User: The target is an ASCH domain-containing protein from Alkalicoccobacillus.

Target sequence: MQHTLELYDVPFYSIKSGRKTIEVRLNDQKMRSIQPNDILTFVYQKETIITTVVELLPYDSFLDLYQTIPFVEMDCENWTMHEMLAATYKFYTKSEEEKWGAVAIRITTAL

Starting binder: SKMEEYLNKTFFVSFKVLKSGGRGEADIEELRKELKENGIEPPEEFFEEAKKAYEKAKKAKNFKKDLEGLVFLVSLDFVEEEARKNQ

Modelled complex:
Amino acid sequence: MQHTLELYDVPFYSIKSGRKTIEVRLNDQKMRSIQPNDILTFVYQKETIITTVVELLPYDSFLDLYQTIPFVEMDCENWTMHEMLAATYKFYTKSEEEKWGAVAIRITTAL
Amino acid sequence: SKMEEYLNKTFFVSFKVLKSGGRGEADIEELRKELKENGIEPPEEFFEEAKKAYEKAKKAKNFKKDLEGLVFLVSLDFVEEEARKNQ
Repeated sequence: MQHTLELYDVPFYSIKSGRKTIEVRLNDQKMRSIQPNDILTFVYQKETIITTVVELLPYDSFLDLYQTIPFVEMDCENWTMHEMLAATYKFYTKSEEEKWGAVAIRITTAL
Repeated sequence: SKMEEYLNKTFFVSFKVLKSGGRGEADIEELRKELKENGIEPPEEFFEEAKKAYEKAKKAKNFKKDLEGLVFLVSLDFVEEEARKNQ
């Protein structure tokens, strides 16, 4: 099955470079429809990156996710926990997090 | 923004004070004092949640990192509630 996600420029080029292998999202209905081996296409403006989903790792919260997954896998090696959480809550509310949880999506371009 | 500045000040003061307790005890009275000196007077619920965050971080593998995340969330909840009350 094929899915499309939009990205801002920084995370898009992080994936394109191969430095970012984990995409973090609210684990909403759309994310819960994604399965391993699905095609996940990232879009920034007129550019696309075709990836394959390797695994999906659900968590009850973004804090639990960030306490478990090394920041380097998101191309955020030198980020602090508070910077990561602050950036995350610019996109999602605490209400949404409590309802859906968070998900780490491992992707690859090698397949 | 004024909201981001308020959140940052609340977080950094709180993390600094609570971090200094190490795996000992949360110095809630020093926290109250330092926040007040920075113009921040949270309700008692904030201090209750900050103490819970500290106690949870004491049991964690990485005290400092976990305290940072938990104190940030307590600070965020407080600041968002203050914004809601004033709207």

Advisor: Every structure and effect on binding here is a computational prediction, not a measurement.

User: Binder L73 rests against target L63 and Y89. By your best estimate, does the substitution L73Q strengthen, weaken or preserve binding?

Advisor: Roughly preserves it, by this estimate. Q73 keeps both contacts and adds hydrogen bonds to target Y89 and K94. Binder F72 also reaches Y89, but binder E68 loses a hydrogen bond to target H82. These changes may cancel out, and the starting design remains the incumbent, the best so far.

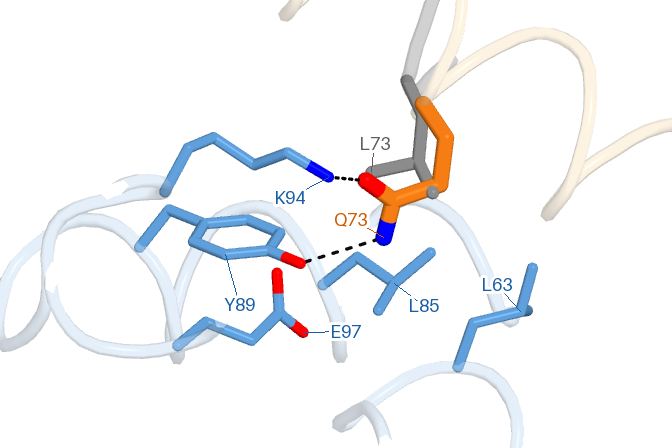
L73Q, with the old side chain gray, the new one orange, and target residues including L63, Y89 and K94 blue. These views use one predicted model apiece and draw its polar contacts as dashes; the discussion ignores those that don't recur across predictions.

User: Binder E68 touches target M81 and H82, hydrogen-bonding to the histidine's backbone and side chain. What would you expect E68K to do to binding?

Advisor: Probably weaken it greatly. The prediction yields no reliable bound arrangement. Lysine reverses the charge and cannot accept hydrogen bonds, which likely removes an anchor.

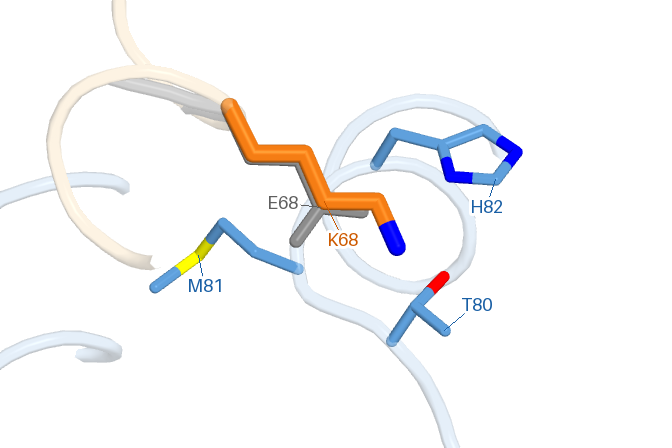
E68K overlaid on the earlier pose, beside target T80, M81 and H82.

User: How is binding affected if that same glutamate is replaced through E68V?

Advisor: Very negatively, the prediction says. The binder has no clear placement, plausibly because valine's short, nonpolar side chain cannot replace the hydrogen bonds.

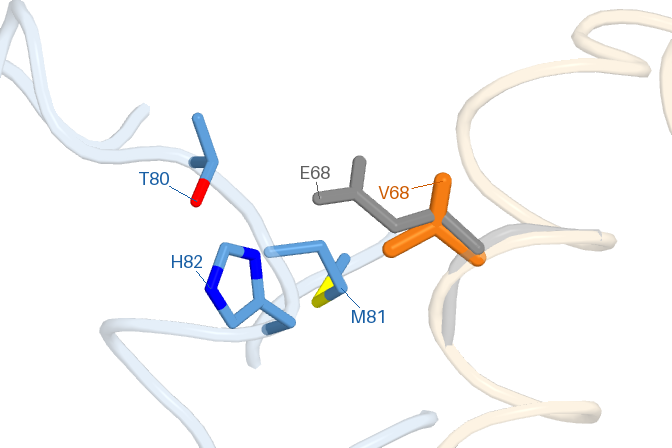
E68V on the earlier pose, with target T80, M81 and H82.

User: Binder G69 only grazes target L63, M81 and L85. Would G69K together with E68L be a gain or a loss?

Advisor: A large predicted loss, with no dependable contacts to read. Leucine gives up the glutamate's hydrogen bonds and lysine may crowd the target, but this trial cannot separate the two.

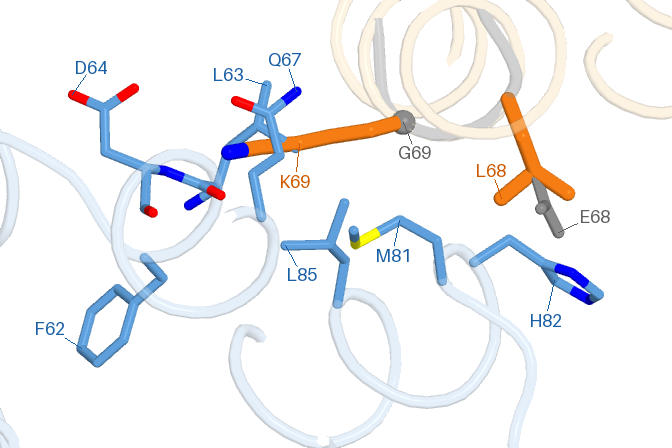
E68L and G69K on the earlier pose, near target L63, M81, H82 and L85.

User: Binder F72 lies against target H82, L85 and A86. What is your estimate for F72L?

Advisor: Much weaker binding, by this estimate. No convincing complex emerges. Leucine is still hydrophobic, so this patch may need the broad face of a ring.

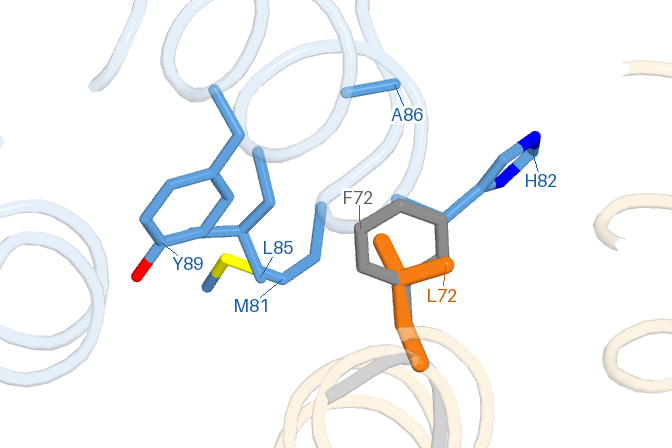
F72L on the earlier pose, with target H82, L85 and A86.

User: Back at binder L73, beside target L63 and Y89, what do you expect from L73F?

Advisor: I expect weaker binding. The placement becomes uncertain, perhaps because a rigid ring fits poorly where the smaller leucine and the flexible glutamine both fit.

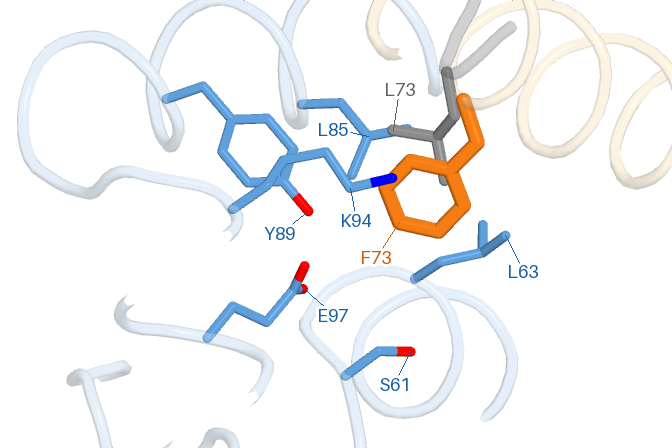
L73F among target L63, L85 and Y89.

User: Binder E34 has no lasting target contact, while F72 meets target H82, L85 and A86. How is binding affected by E34K plus F72Y?

Advisor: Positively, in the prediction, and both substitutions enter the incumbent. Y72 touches the same three residues, and K34 still has no steady partner. The contacts do not explain the gain, and neither substitution can be credited alone.

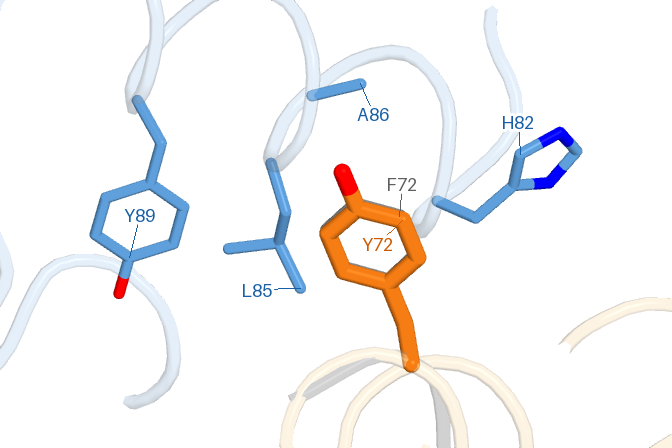
F72Y beside target H82, L85, A86 and Y89.

User: In this incumbent, K65 leans on target F71 and M81, and E68 hydrogen-bonds to target T80 and H82. Is K65W with E68A a gain or a loss?

Advisor: A large computed loss, leaving the binding geometry unresolved. Alanine's side chain cannot hydrogen-bond and tryptophan may be too bulky, so either could be responsible.

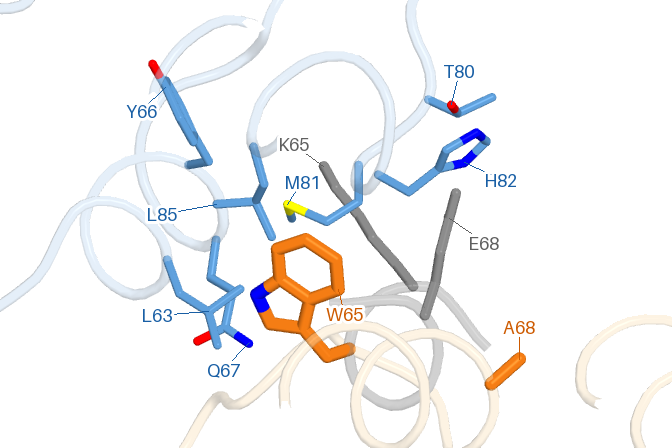
K65W and E68A on the earlier pose, near target Y66, T80, M81 and H82.

User: Binder Y72 covers target H82, L85 and A86. Does Y72L strengthen, weaken or preserve binding?

Advisor: Weakens it sharply, by this estimate. Leucine again leaves no trustworthy complex, supporting the idea that this position needs an aromatic ring.

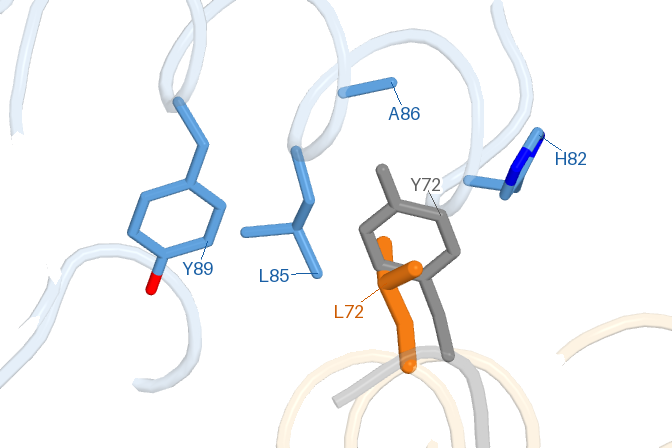
Y72L with target H82, L85, A86 and Y89.

User: What would E68Q do, given the glutamate's bonds to target T80 and H82?

Advisor: It is expected to weaken binding greatly. The binder finds no definite position. Glutamine is similar in size and can still hydrogen-bond, which suggests that the negative charge matters.

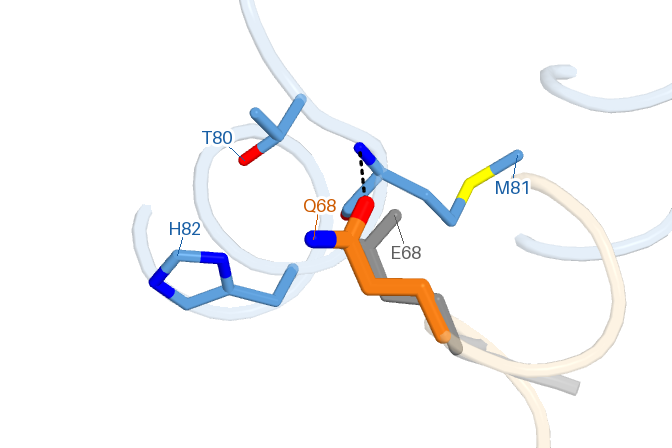
E68Q beside target T80, M81 and H82.

User: Binder S14 makes no consistent target contact, and K65 touches target F71 and M81. How does S14T with K65S affect binding?

Advisor: Very negatively, as modelled, and the new contacts cannot be assigned. Serine may be too short to reach that target pair, or threonine may disturb the binder's first helix.

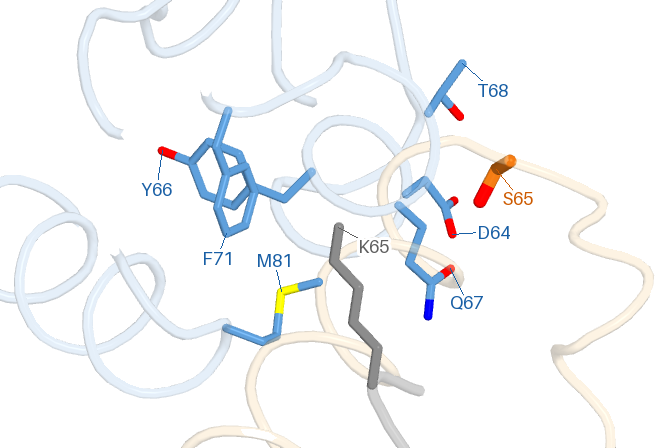
K65S on the earlier pose, near target Y66, F71 and M81.

User: Binder G69 lightly brushes target L63, M81 and L85. Would G69W be a gain or a loss?

Advisor: A heavy predicted loss, without a credible bound structure. Glycine probably lets the binder's helix approach closely, leaving no room for tryptophan.

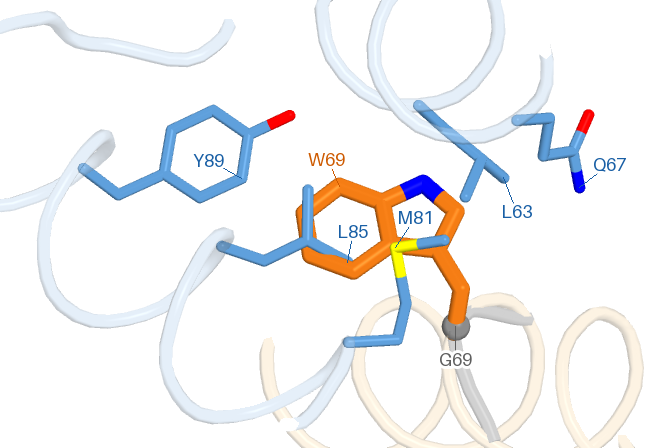
G69W on the earlier pose, among target L63, M81 and L85.

User: Binder K65 and G69 both border target M81. What is your estimate for K65S with G69R?

Advisor: Far weaker binding, by this estimate. How the partners meet is unclear. Crowding by arginine would fit the G69W trial, but lost packing at binder position 65 could also contribute.

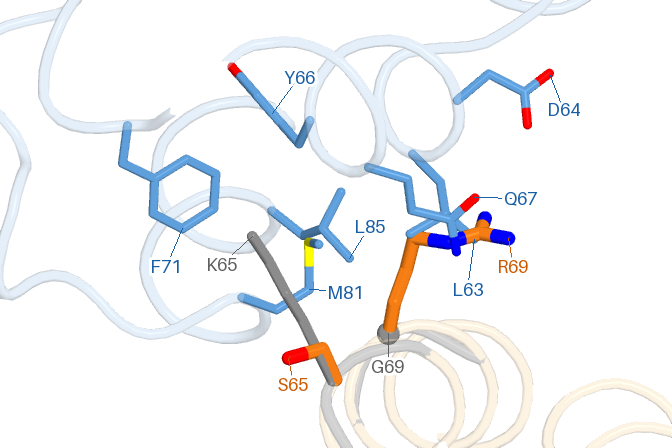
K65S and G69R on the earlier pose, with target L63, F71, M81 and L85.

User: What do you expect from E68L alone, replacing the glutamate that meets target T80, M81 and H82?

Advisor: I expect much weaker binding. No reliable interface appears even with binder G69 intact, so hydrophobic bulk seems unable to stand in for the carboxylate.

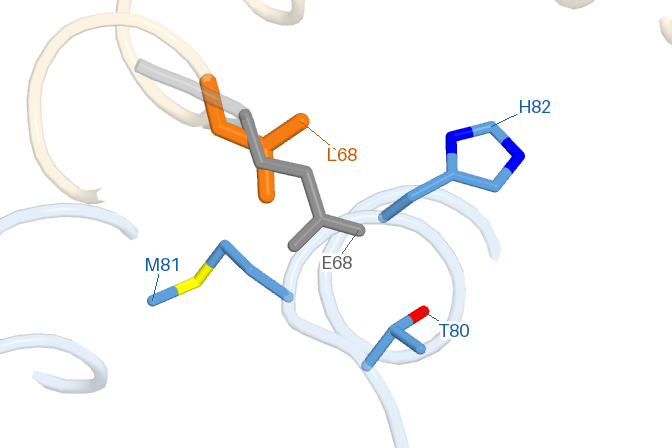
E68L next to target T80, M81 and H82.

User: How is binding affected by K65H, where the lysine contacts target F71 and M81?

Advisor: Negatively, according to the prediction. H65 keeps both contacts, but binder E68 loses its hydrogen bond to the side chain of target H82. The ring may shift that neighboring anchor.

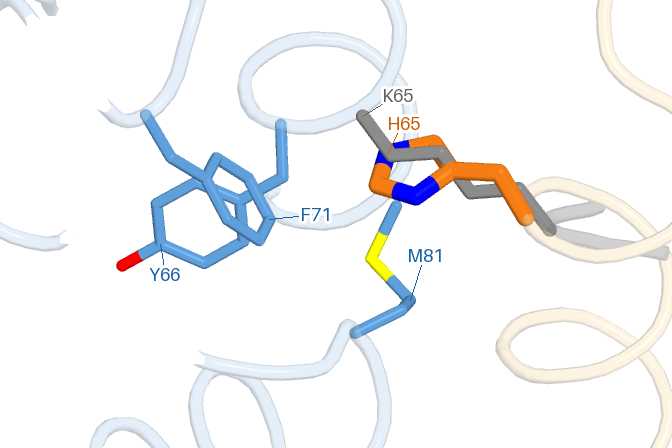
K65H beside target Y66, F71 and M81.

User: Binder F11, on the first helix, presses against target H82. Is F11L a gain or a loss?

Advisor: A large predicted loss. The bound arrangement becomes doubtful, perhaps because leucine cannot enclose the histidine as the larger ring does.

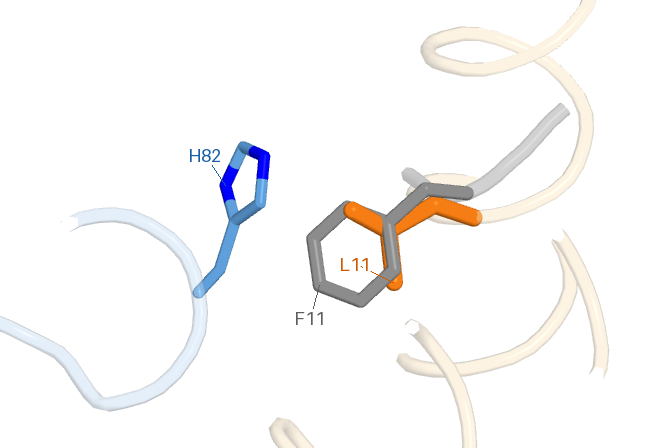
F11L beside target H82.

User: Binder E68 touches target M81 and hydrogen-bonds to target T80 and H82. Does E68D strengthen, weaken or preserve binding?

Advisor: Strengthens it greatly, by this estimate, and the variant becomes the incumbent. D68 keeps its contacts with target H82, gives up the T80 bond and M81 packing, and gains a hydrogen bond to the M81 backbone. The shorter side chain likely seats its negative charge better against the backbone NH groups at the start of that target helix.

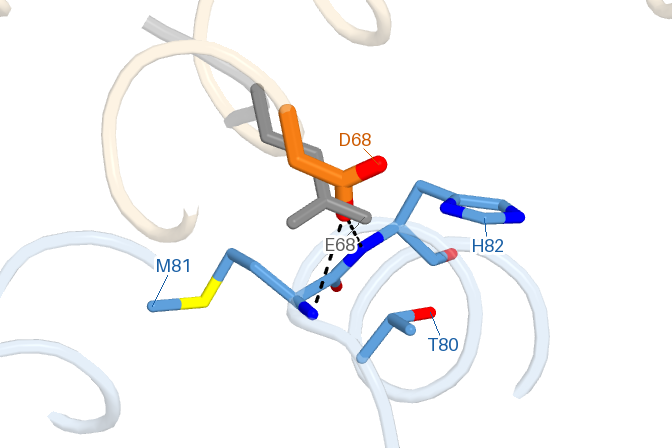
E68D with target T80, M81 and H82.

User: Binder K65 still rests on target F71 and M81. What would you expect from K65Q?

Advisor: I expect stronger binding, so Q65 joins the incumbent. It touches the same two residues, leaving the gain unexplained by contacts. A flexible, uncharged side chain may suit this nonpolar patch better than charged lysine or histidine's ring.

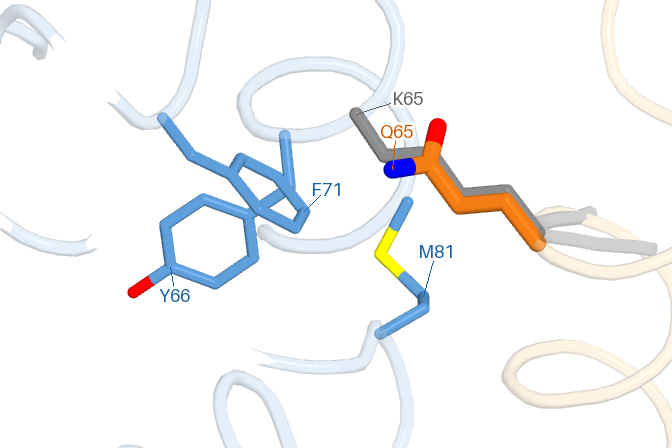
K65Q beside target Y66, F71 and M81.

User: Which design comes out best overall?

Advisor: The one carrying E34K, K65Q, E68D and F72Y. It has a confidently modelled interface and is predicted to bind far better than the start.

Its sequence: SKMEEYLNKTFFVSFKVLKSGGRGEADIEELRKKLKENGIEPPEEFFEEAKKAYEKAKKAKNFKQDLDGLVYLVSLDFVEEEARKNQ

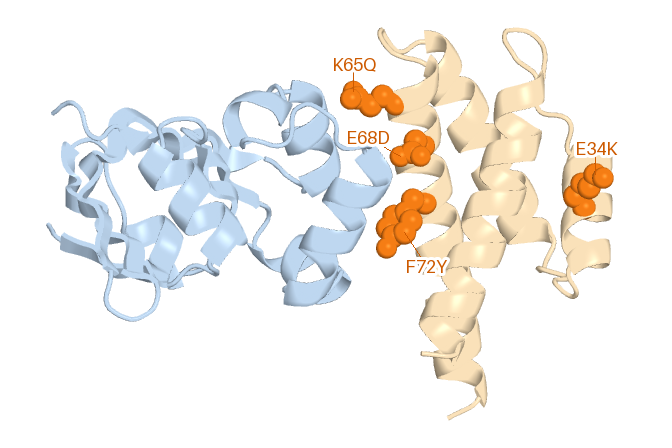
The whole final complex, with the target pale blue, the binder pale orange, and side chains that differ from the start as orange spheres.

User: What does this target want from a binder?

Advisor: The predictions favor an interface carried by the binder's fourth helix and centered on target H82. Binder position 68 needs a carboxylate, preferably aspartate, to meet the backbone of target M81 and H82. Aromatic rings are favored around that histidine: phenylalanine at binder position 11, and tyrosine or phenylalanine at 72. Glutamine is the best residue tried at binder position 65, against target F71 and M81, while 73 accepts leucine or glutamine beside target L63 and Y89. Binder G69 is best left alone.

Other modelled contacts are untested by substitution. Binder F12, L70 and L76 touch target H82, L63 and Y89 respectively, binder D66 hydrogen-bonds to target Q67, and binder D77 forms a salt bridge with target K94.

On the binder, the predictions argue against neutral or positive residues at 68, bulk at 69, leucine at 11 or 72, histidine at 65 and phenylalanine at 73.